A binding site that sets nonpolar β-strand side chains beside a run of basic residues poses two chemical problems at once. A partner has to cover the greasy surface closely enough to exclude water, while accommodating charged groups that are costly to bury. The target here was a peptidase S24/S26A/S26B/S26C domain-containing protein from a Gammaproteobacteria bacterium, possibly a single domain of it, and the binder was a 65-residue minibinder. All structures were computer predictions, and all outcomes were calculated from their interfaces rather than measured.

Target sequence: MQKDFDKGGCEARAPYVLMVQGDIMEPEFQDGAVIIVDPALPHTHGAYVVADYEGETYFRLFELRDNQMWLVATNKKHVDIEIISQLEVRGVVTQQARSRKLGIKKARHYIKGYEESIAEKEN

Starting binder sequence: DNYLFFEDSKLMKRIPVDEEQYDILMEMMQKYFKKNKGKAVILEIDLKEFKNFEDLKSYLEKLLQ

The two are predicted to dock like this:
């Protein structure tokens, strides 16, 4: 297997699955929650994102506060991160999977109209 | 709706599963992620490689070894 080289915006990526670790994004996202992340969606104020910042990967709420970018922990026991250097957003959370273990009876959707737009393109 | 989203949502089909099958797959995925806790783990599943529940289950079993 050869290691790939440069990348940029030329590579389309599929949505993928991650599991939430820890309590940082409670109450909406509990430890062990399974989320679907779409790397092709733009991160906007109020979107949940997976992003790399200063060598670490974060799952956070993305906020714009007075023209400053923030990675926000919705559980206020944890601190927010002000973005003052390069931020690399891996993708935007579109769904939290239903889970009997976590008491989530139906999938939760975070991008209005997203699933409908995908279904229409398949036709 | 008993489908899972595991692939490029723009072009990919869902694997049809019933409730028991969904719970089995979810539990297996959660076990995989817990085995790799503390790492940035991404699970991409190309549904073109899997025709049905049994194929996907077998794949996840290999990951859990």
């Amino acid at each position: 297997m050869q290691k790939d080289f440069d990348k940029g915006g030329c590579e389309a990526r599929a949505p993928y699955v991650l599991m939430v670790q820890g309590d940082i994004m409670e109450p909406e996202f509990q430890d062990g929650a399974v989320i679907i992340v779409d790397p092709a969606l733009p991160h906007t104020h109020g979107a949940y994102v997976v992003a790399d910042y200063e060598g670490e990967t974060y799952f956070r709420l993305f906020e714009l506060r007075d023209n400053q970018m923030w990675l926000v922990a919705t559980n206020k026991k944890h601190v927010d991160i002000e973005i003052i250097s390069q931020l690399e957003v891996r993708g935007v959370v579109t769904q939290q999977a239903r889970s009997r273990k976590l008491g989530i009876k139906k999938a939760r959707h975070y991008i209005k109209g997203y699933e409908e737009s995908i279904a229409e393109k398949e036709n | 709706d008993n489908y899972l989203f595991f692939e490029d949502s723009k072009l990919m089909k869902r694997i049809p599963v019933d409730e028991e099958q969904y719970d089995i797959l979810m539990e297996m995925m959660q076990k995989y992620f817990k085995k790799n806790k503390g790492k940035a783990v991404i699970l991409e599943i190309d549904l073109k490689e899997f025709k049905n529940f049994e194929d996907l289950k077998s794949y996840l079993e290999k990951l859990l070894q």

The starting design could not be placed on the target with confidence. In each round, a script mutated the current lead, and the variant was compared with that lead.

## Round 1: F5Y, K13E, M29I, A40F

The binder mutations F5Y, K13E, M29I and A40F together ranked better than the start, and all four were carried forward. The complex now had a defined pose. F40, in a binder loop, packed against target L18, V50, T57 and R90, and I29 in the second helix rested on target V34. The loop residue Y5 only grazed the target, at P15, I36, Q95, Y114 and I118, while E13 in the first helix made no lasting contact. An aromatic ring can cover far more strand surface than alanine's methyl group, so A40F was a plausible contributor, but no mutation was tested alone.

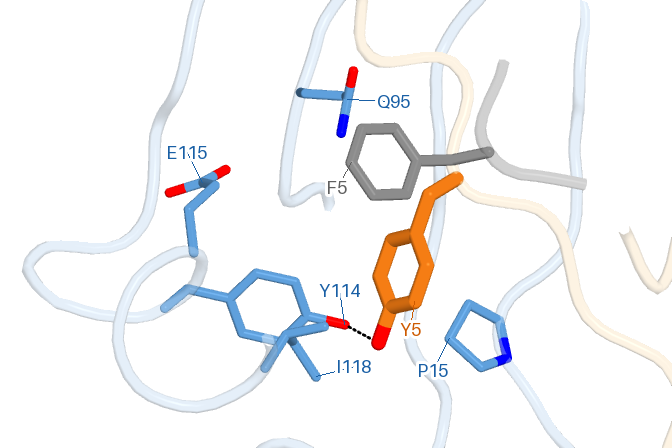
F5Y near target P15, Q95, Y114, E115 and I118, with the old side chain in gray, the new one in orange and target residues in blue. Throughout, dashed lines are the polar contacts of just the one model drawn; the description keeps to bonds found in a majority of the models.

## Round 2: Y3K

Y3K, in the binder's N-terminal loop, weakened predicted binding and was discarded. The tyrosine had lain against target A14 and P15, whereas lysine found no steady partner. The pose shifted, and the salt bridge between binder R14 and target E122 disappeared. Aromatic rings sit well against proline, and a flexible, charged chain was probably a poor substitute on this small nonpolar patch.

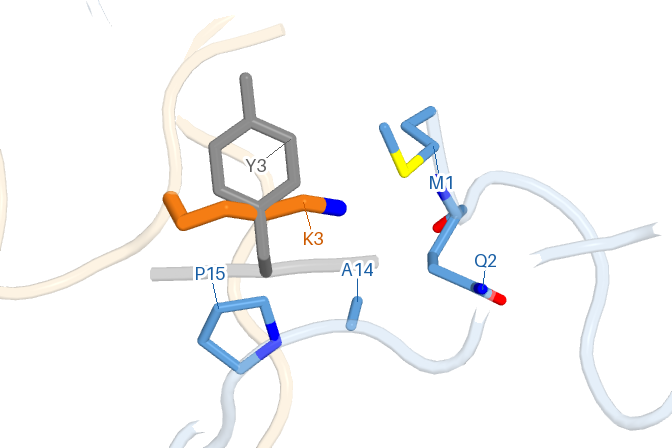
Y3K with target M1, Q2, A14 and P15, the old binder laid onto the new pose.

## Round 3: K10H, E27R

With K10H in the first helix and E27R in the second, the design ranked worse, and the current lead stayed. Binder K10 had brushed target I118, A119 and E122, and binder E27 had lightly touched target K101. The variant had no reliable pose. Arginine beside K101 may have introduced repulsion, although its effect could not be separated from that of the histidine.

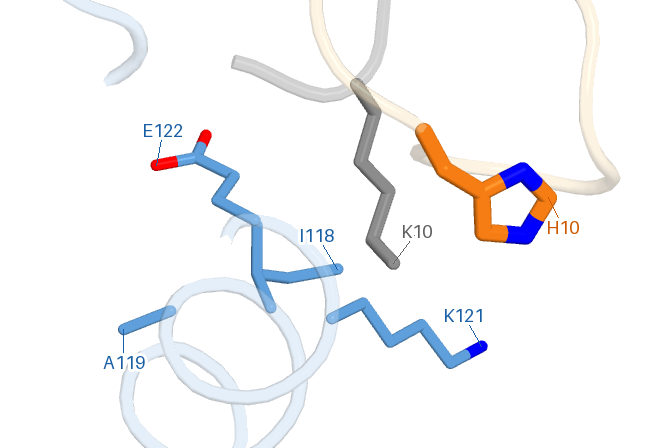
K10H with target I118, A119, K121 and E122.

## Round 4: Y22Q

Y22Q made the design far less likely to bind, by the model, and was rejected. From the binder's second helix, Y22 had packed against target R98 and hydrogen-bonded to its backbone. With glutamine, the binder could no longer be placed confidently. Glutamine can form hydrogen bonds too, so the loss suggested a need for tyrosine's particular shape: a broad, rigid ring with a hydroxyl at its far end.

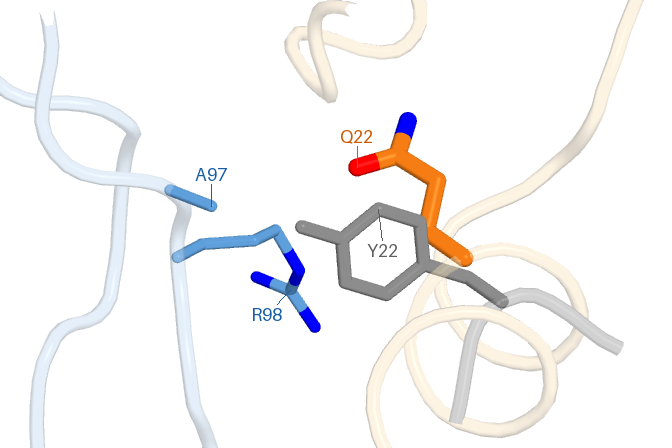
Y22Q with target A97 and R98.

## Round 5: K34D

Computed binding went down with K34D, which was not kept. Binder K34, in the second helix, had been close to the like charge of target K101, so an acid might have seemed a better match. Instead, the pose became uncertain. The contacts did not explain this result, though aspartate's low helix propensity may have played a part.

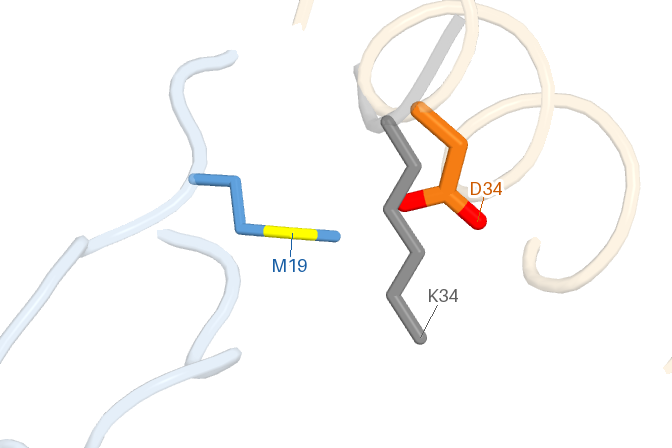
K34D with target M19.

## Round 6: I29M, K31E, F40N, V41S

The combination of I29M, K31E, F40N and V41S ranked worse and was dropped. In the current lead, binder I29 sat on target V34, F40 covered target L18, V50, T57 and R90, V41 skimmed target L18, and K31 had no stable contact. No dependable pose remained after the changes. Replacing two nonpolar loop residues with small polar ones probably left the target's strands poorly covered, but the two mutations in the second helix could also have contributed.

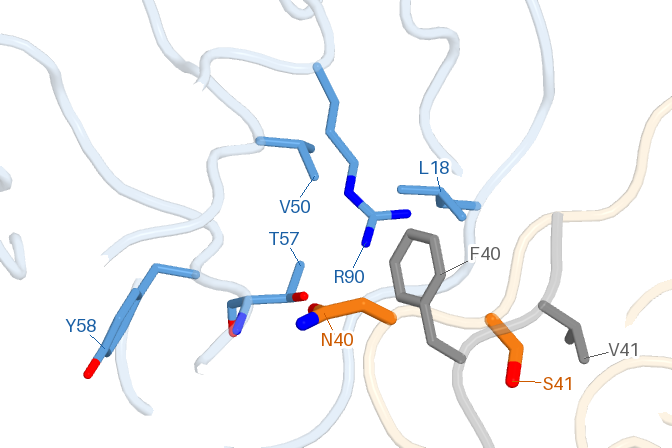
F40N and V41S with target L18, V50, T57, Y58 and R90, the variant laid onto the earlier design's pose.

## Round 7: L43S

Predicted binding was weaker with L43S, so leucine was retained. This binder loop residue had formed a main-chain hydrogen bond with the main chain of target V17, in a strand. Serine has the same backbone groups, yet the variant lacked a confident pose. The larger nonpolar side chain may have helped to hold the loop in position or to shield the bond from water.

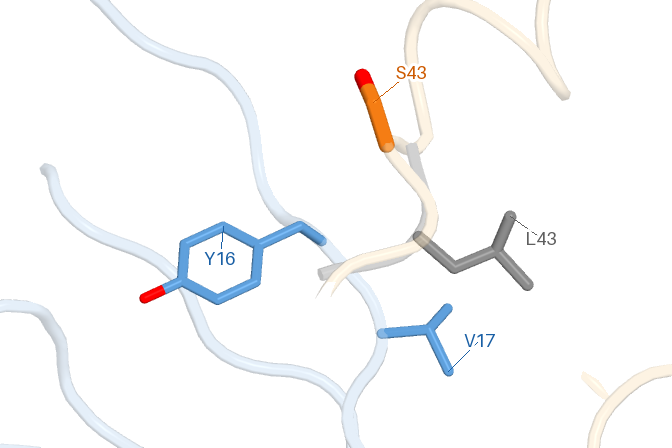
L43S with target Y16 and V17, the variant laid onto the earlier design's pose.

## Round 8: M12E, R14T

M12E and R14T, both in the first helix, lowered computed binding and were set aside. Binder M12 had made no steady contact, but R14 had formed a salt bridge with target E122, which short, neutral threonine cannot supply. The variant's placement was unresolved. The missing charge pair was one possible cause, and disturbance of the helix by either mutation was another.

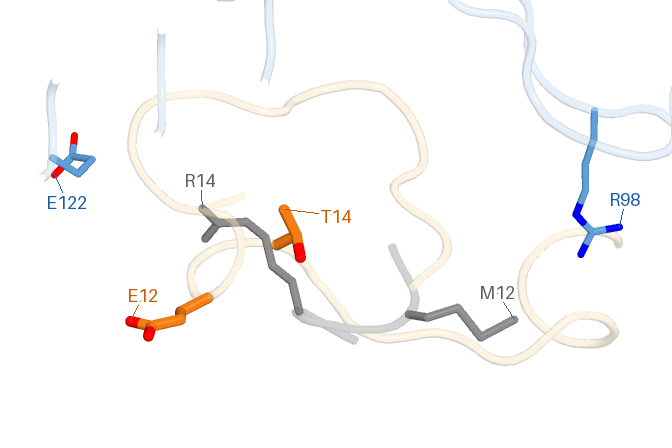
R14T and M12E with target R98 and E122.

## Round 9: E7D, R14K, D23F, F33Y

A variant carrying E7D, R14K, D23F and F33Y ranked far worse, leaving the current lead unchanged. Binder E7 had only glanced off target Q95, A107 and H109, while R14 had paired with target E122. In the second helix, D23 had formed a salt bridge with target R100, and F33 had packed on target V17, L18 and M19. The variant yielded no trustworthy pose. D23F removed a complementary charge and F33Y brought a hydroxyl to a nonpolar patch; either could have been costly, but neither was isolated.

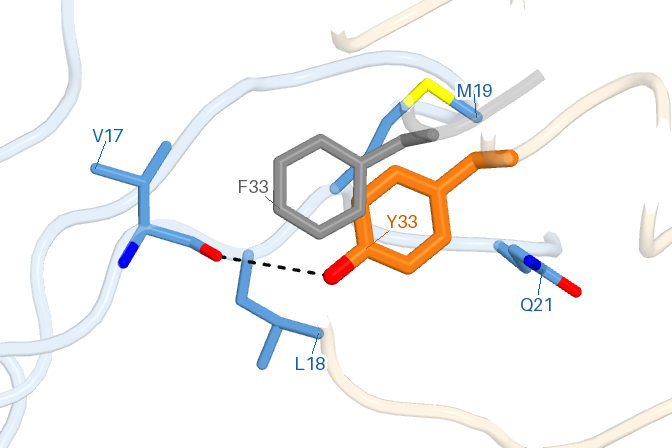
F33Y with target V17, L18, M19 and Q21.

## Round 10: E7R, Y22D

E7R with Y22D left the design less likely to bind, by the model, and neither was adopted. The charge reversal fell on a binder loop position with only marginal contacts to target Q95, A107 and H109. Y22D removed the ring that had packed on target R98 and bonded to its backbone. As in round 4, the pose became uncertain, which pointed toward the lost tyrosine without excluding an effect of E7R.

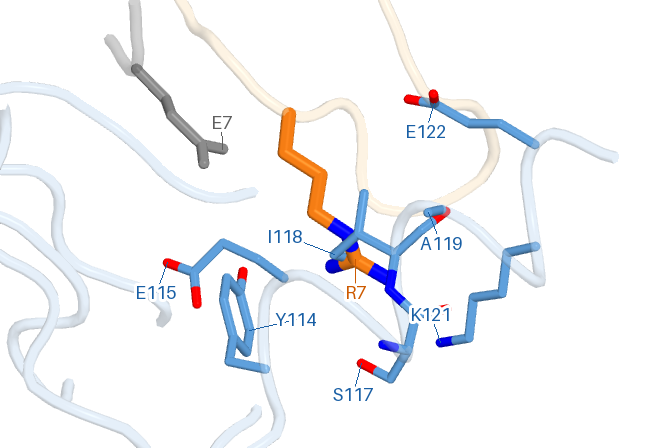
E7R with target Y114, E115, S117, I118, A119, K121 and E122, the variant laid onto the earlier design's pose.

## Round 11: I42P

I42P strengthened predicted binding by a large margin, and the variant became the current lead. Proline packed on target Y16 and L18, just as isoleucine had. Nearby, binder F40 gained contact with target Y16 and lost it with T57. These modest changes did not by themselves account for the size of the gain. Proline restricts backbone rotation, and it may have fixed the loop in a shape suited to both the packing of F40 and the main-chain bond of L43.

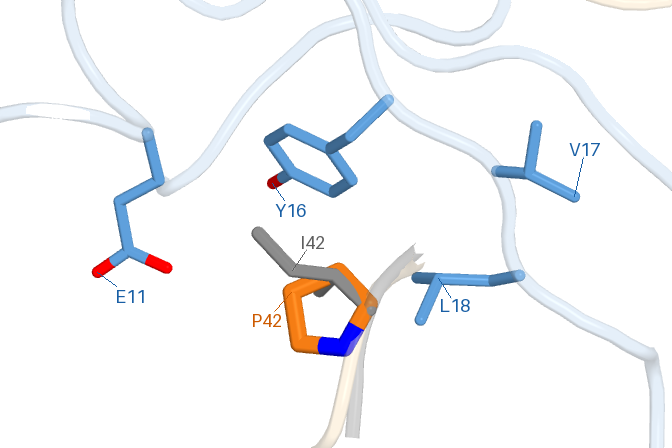
I42P with target E11, Y16, V17 and L18.

## Round 12: Y22D

Y22D, now made alone, ranked far worse and was rejected. Binder D22 still packed on target R98 and formed a salt bridge with it, and binder D23 gained packing against target R100. However, the hydrogen bond to the R98 backbone was gone. A new charge pair therefore did not make up for the tyrosine. Together with Y22Q, this suggested that ring surface and reach mattered more here than polarity or charge.

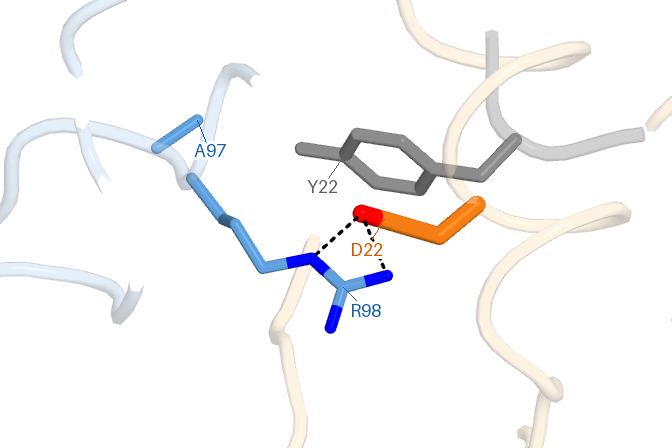
Y22D with target A97 and R98.

## Round 13: L4E, E7D, M12I, L43F

Computed binding fell sharply with L4E, E7D, M12I and L43F, and the set was discarded. The pose moved, and the faint contacts of binder L4 with target I36 and binder M12 with target E115 were lost. Position 7 had no steady partner before or after. F43 kept the main-chain bond to target V17 and also packed on that residue, as did binder I45. The added packing came with a poorer overall result, and the contacts did not reveal which mutation was responsible.

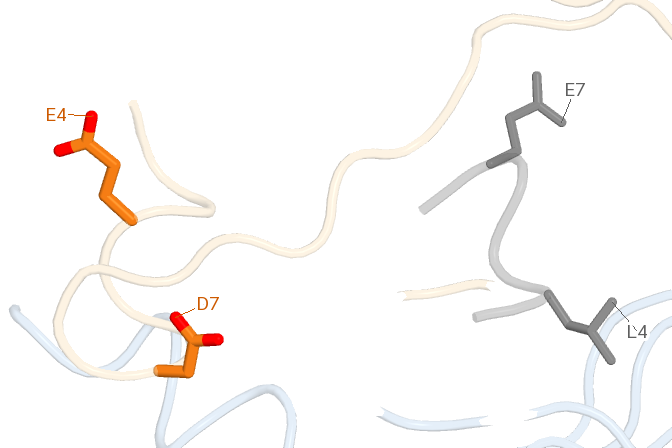
L4E and E7D, the old binder laid onto the new pose, with no target residue close enough to be drawn.

## Round 14: D1E, L11Y, F40P, E44A

D1E, L11Y, F40P and E44A together gave much weaker predicted binding and were not retained. Binder F40 had packed on target Y16, L18 and R90, but P40 merely grazed R90, and the pose shifted. The other changes were peripheral: position 1 lost light contacts with target P15 and I118, Y11 brushed target I118 and E122, and position 44 lost its slight contact with target P15 while still skimming Y16. Loss of the aromatic ring was the likeliest cause, consistent with round 6, although neither round changed F40 alone.

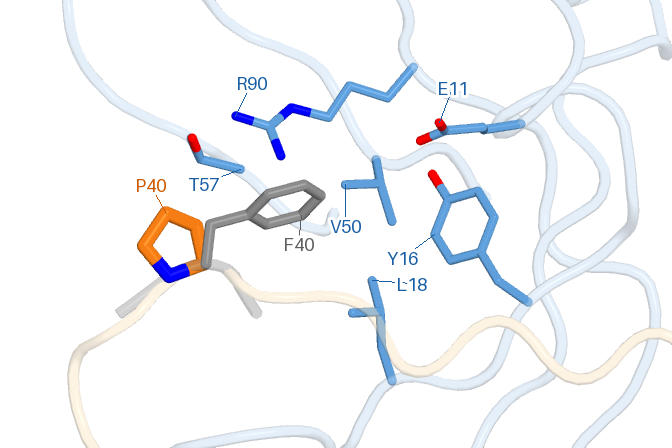
F40P with target E11, Y16, L18, V50, T57 and R90.

## Round 15: L4F

The single mutation L4F ranked worse, and the current lead was kept. Binder L4, in the N-terminal loop, had just reached target I36, whereas phenylalanine made no lasting contact. In the altered pose, binder F6 packed on target V17 and binder M26 on target A97, but binder D8 approached the like charge of target D38. The bulkier ring may have rearranged the loop, with that repulsion as one cost.

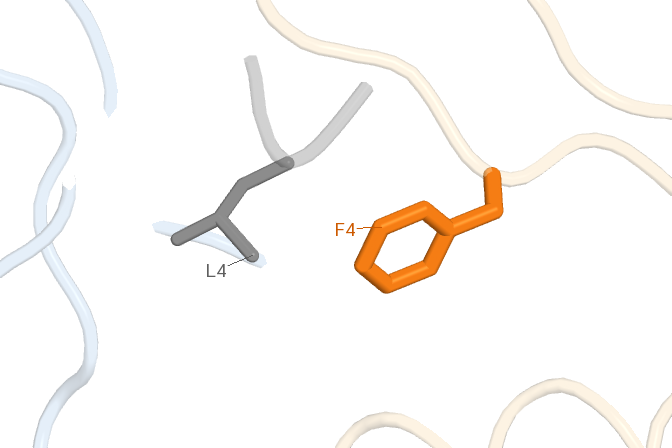
L4F, the old binder laid onto the new pose, with no target residue near enough to be drawn.

## Round 16: S9E, E27D

Computed binding went up with S9E and E27D, and both were carried forward. Position 9, in the first helix, had no steady target contact as either residue. Binder E27 had also lacked one in the current lead, but D27 formed a salt bridge with target K101. As the pose shifted, binder Q30 gained a hydrogen bond to K101 and binder Y5 settled onto target P15. The shorter acid may have placed its charge better, although an indirect contribution from S9E could not be excluded.

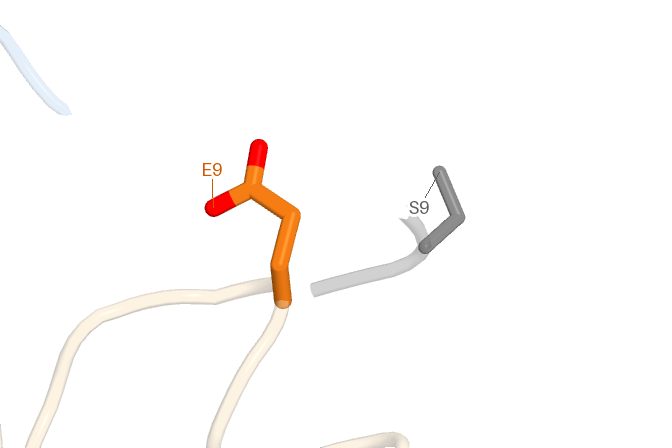
S9E, the old binder laid onto the new pose, with no target residue within drawing range.

## The resulting design

The round 16 variant was the best overall. It carried F5Y, S9E, K13E, E27D, M29I, A40F and I42P, ranked far better than the start, and had a confidently predicted interface.

Final binder sequence: DNYLYFEDEKLMERIPVDEEQYDILMDMIQKYFKKNKGKFVPLEIDLKEFKNFEDLKSYLEKLLQ

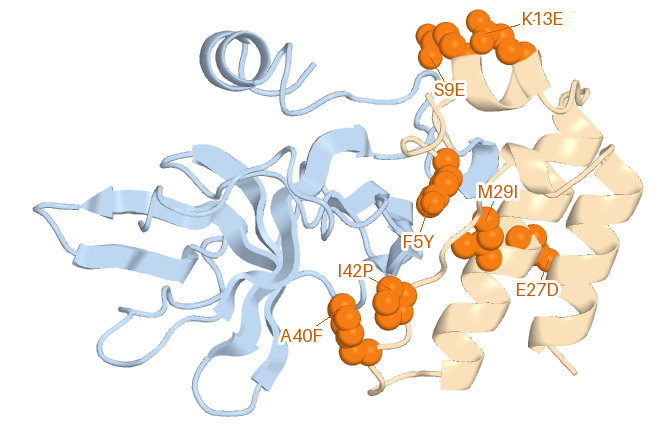
The whole final complex, with the target in pale blue, the binder in pale orange and the side chains that differ from the start as orange spheres.

## What the predictions favored

On the target's strands, the predictions favored nonpolar cover. Binder F40 lay on target Y16, L18, T57 and R90, binder F33 on target V17, L18 and M19, and binder M26 and I29 on target V34. The binder loop did best with proline at 42, next to the main-chain bond between L43 and target V17. Binder tyrosines at 3 and 5 covered target P15.

Along the target's basic stretch, the favored arrangement was a tyrosine supported by acids. Binder Y22 packed on target R98 and bonded to its backbone, while binder D8 paired with R98, E19 with R98 and R100, D23 with R100, and D27 with K101. Binder Q30 added hydrogen bonds to target K101 and the G32 backbone. Several of these positions were never varied alone, so their roles rested largely on the modelled contacts.

The predictions argued against glutamine or aspartate at binder position 22, lysine at 3, phenylalanine at 4, serine at 43 and, less directly, loss of the ring at 40. They also discouraged matching charges by rule, since neither a new salt bridge at 22 nor reversal of the like charge at 34 improved the design.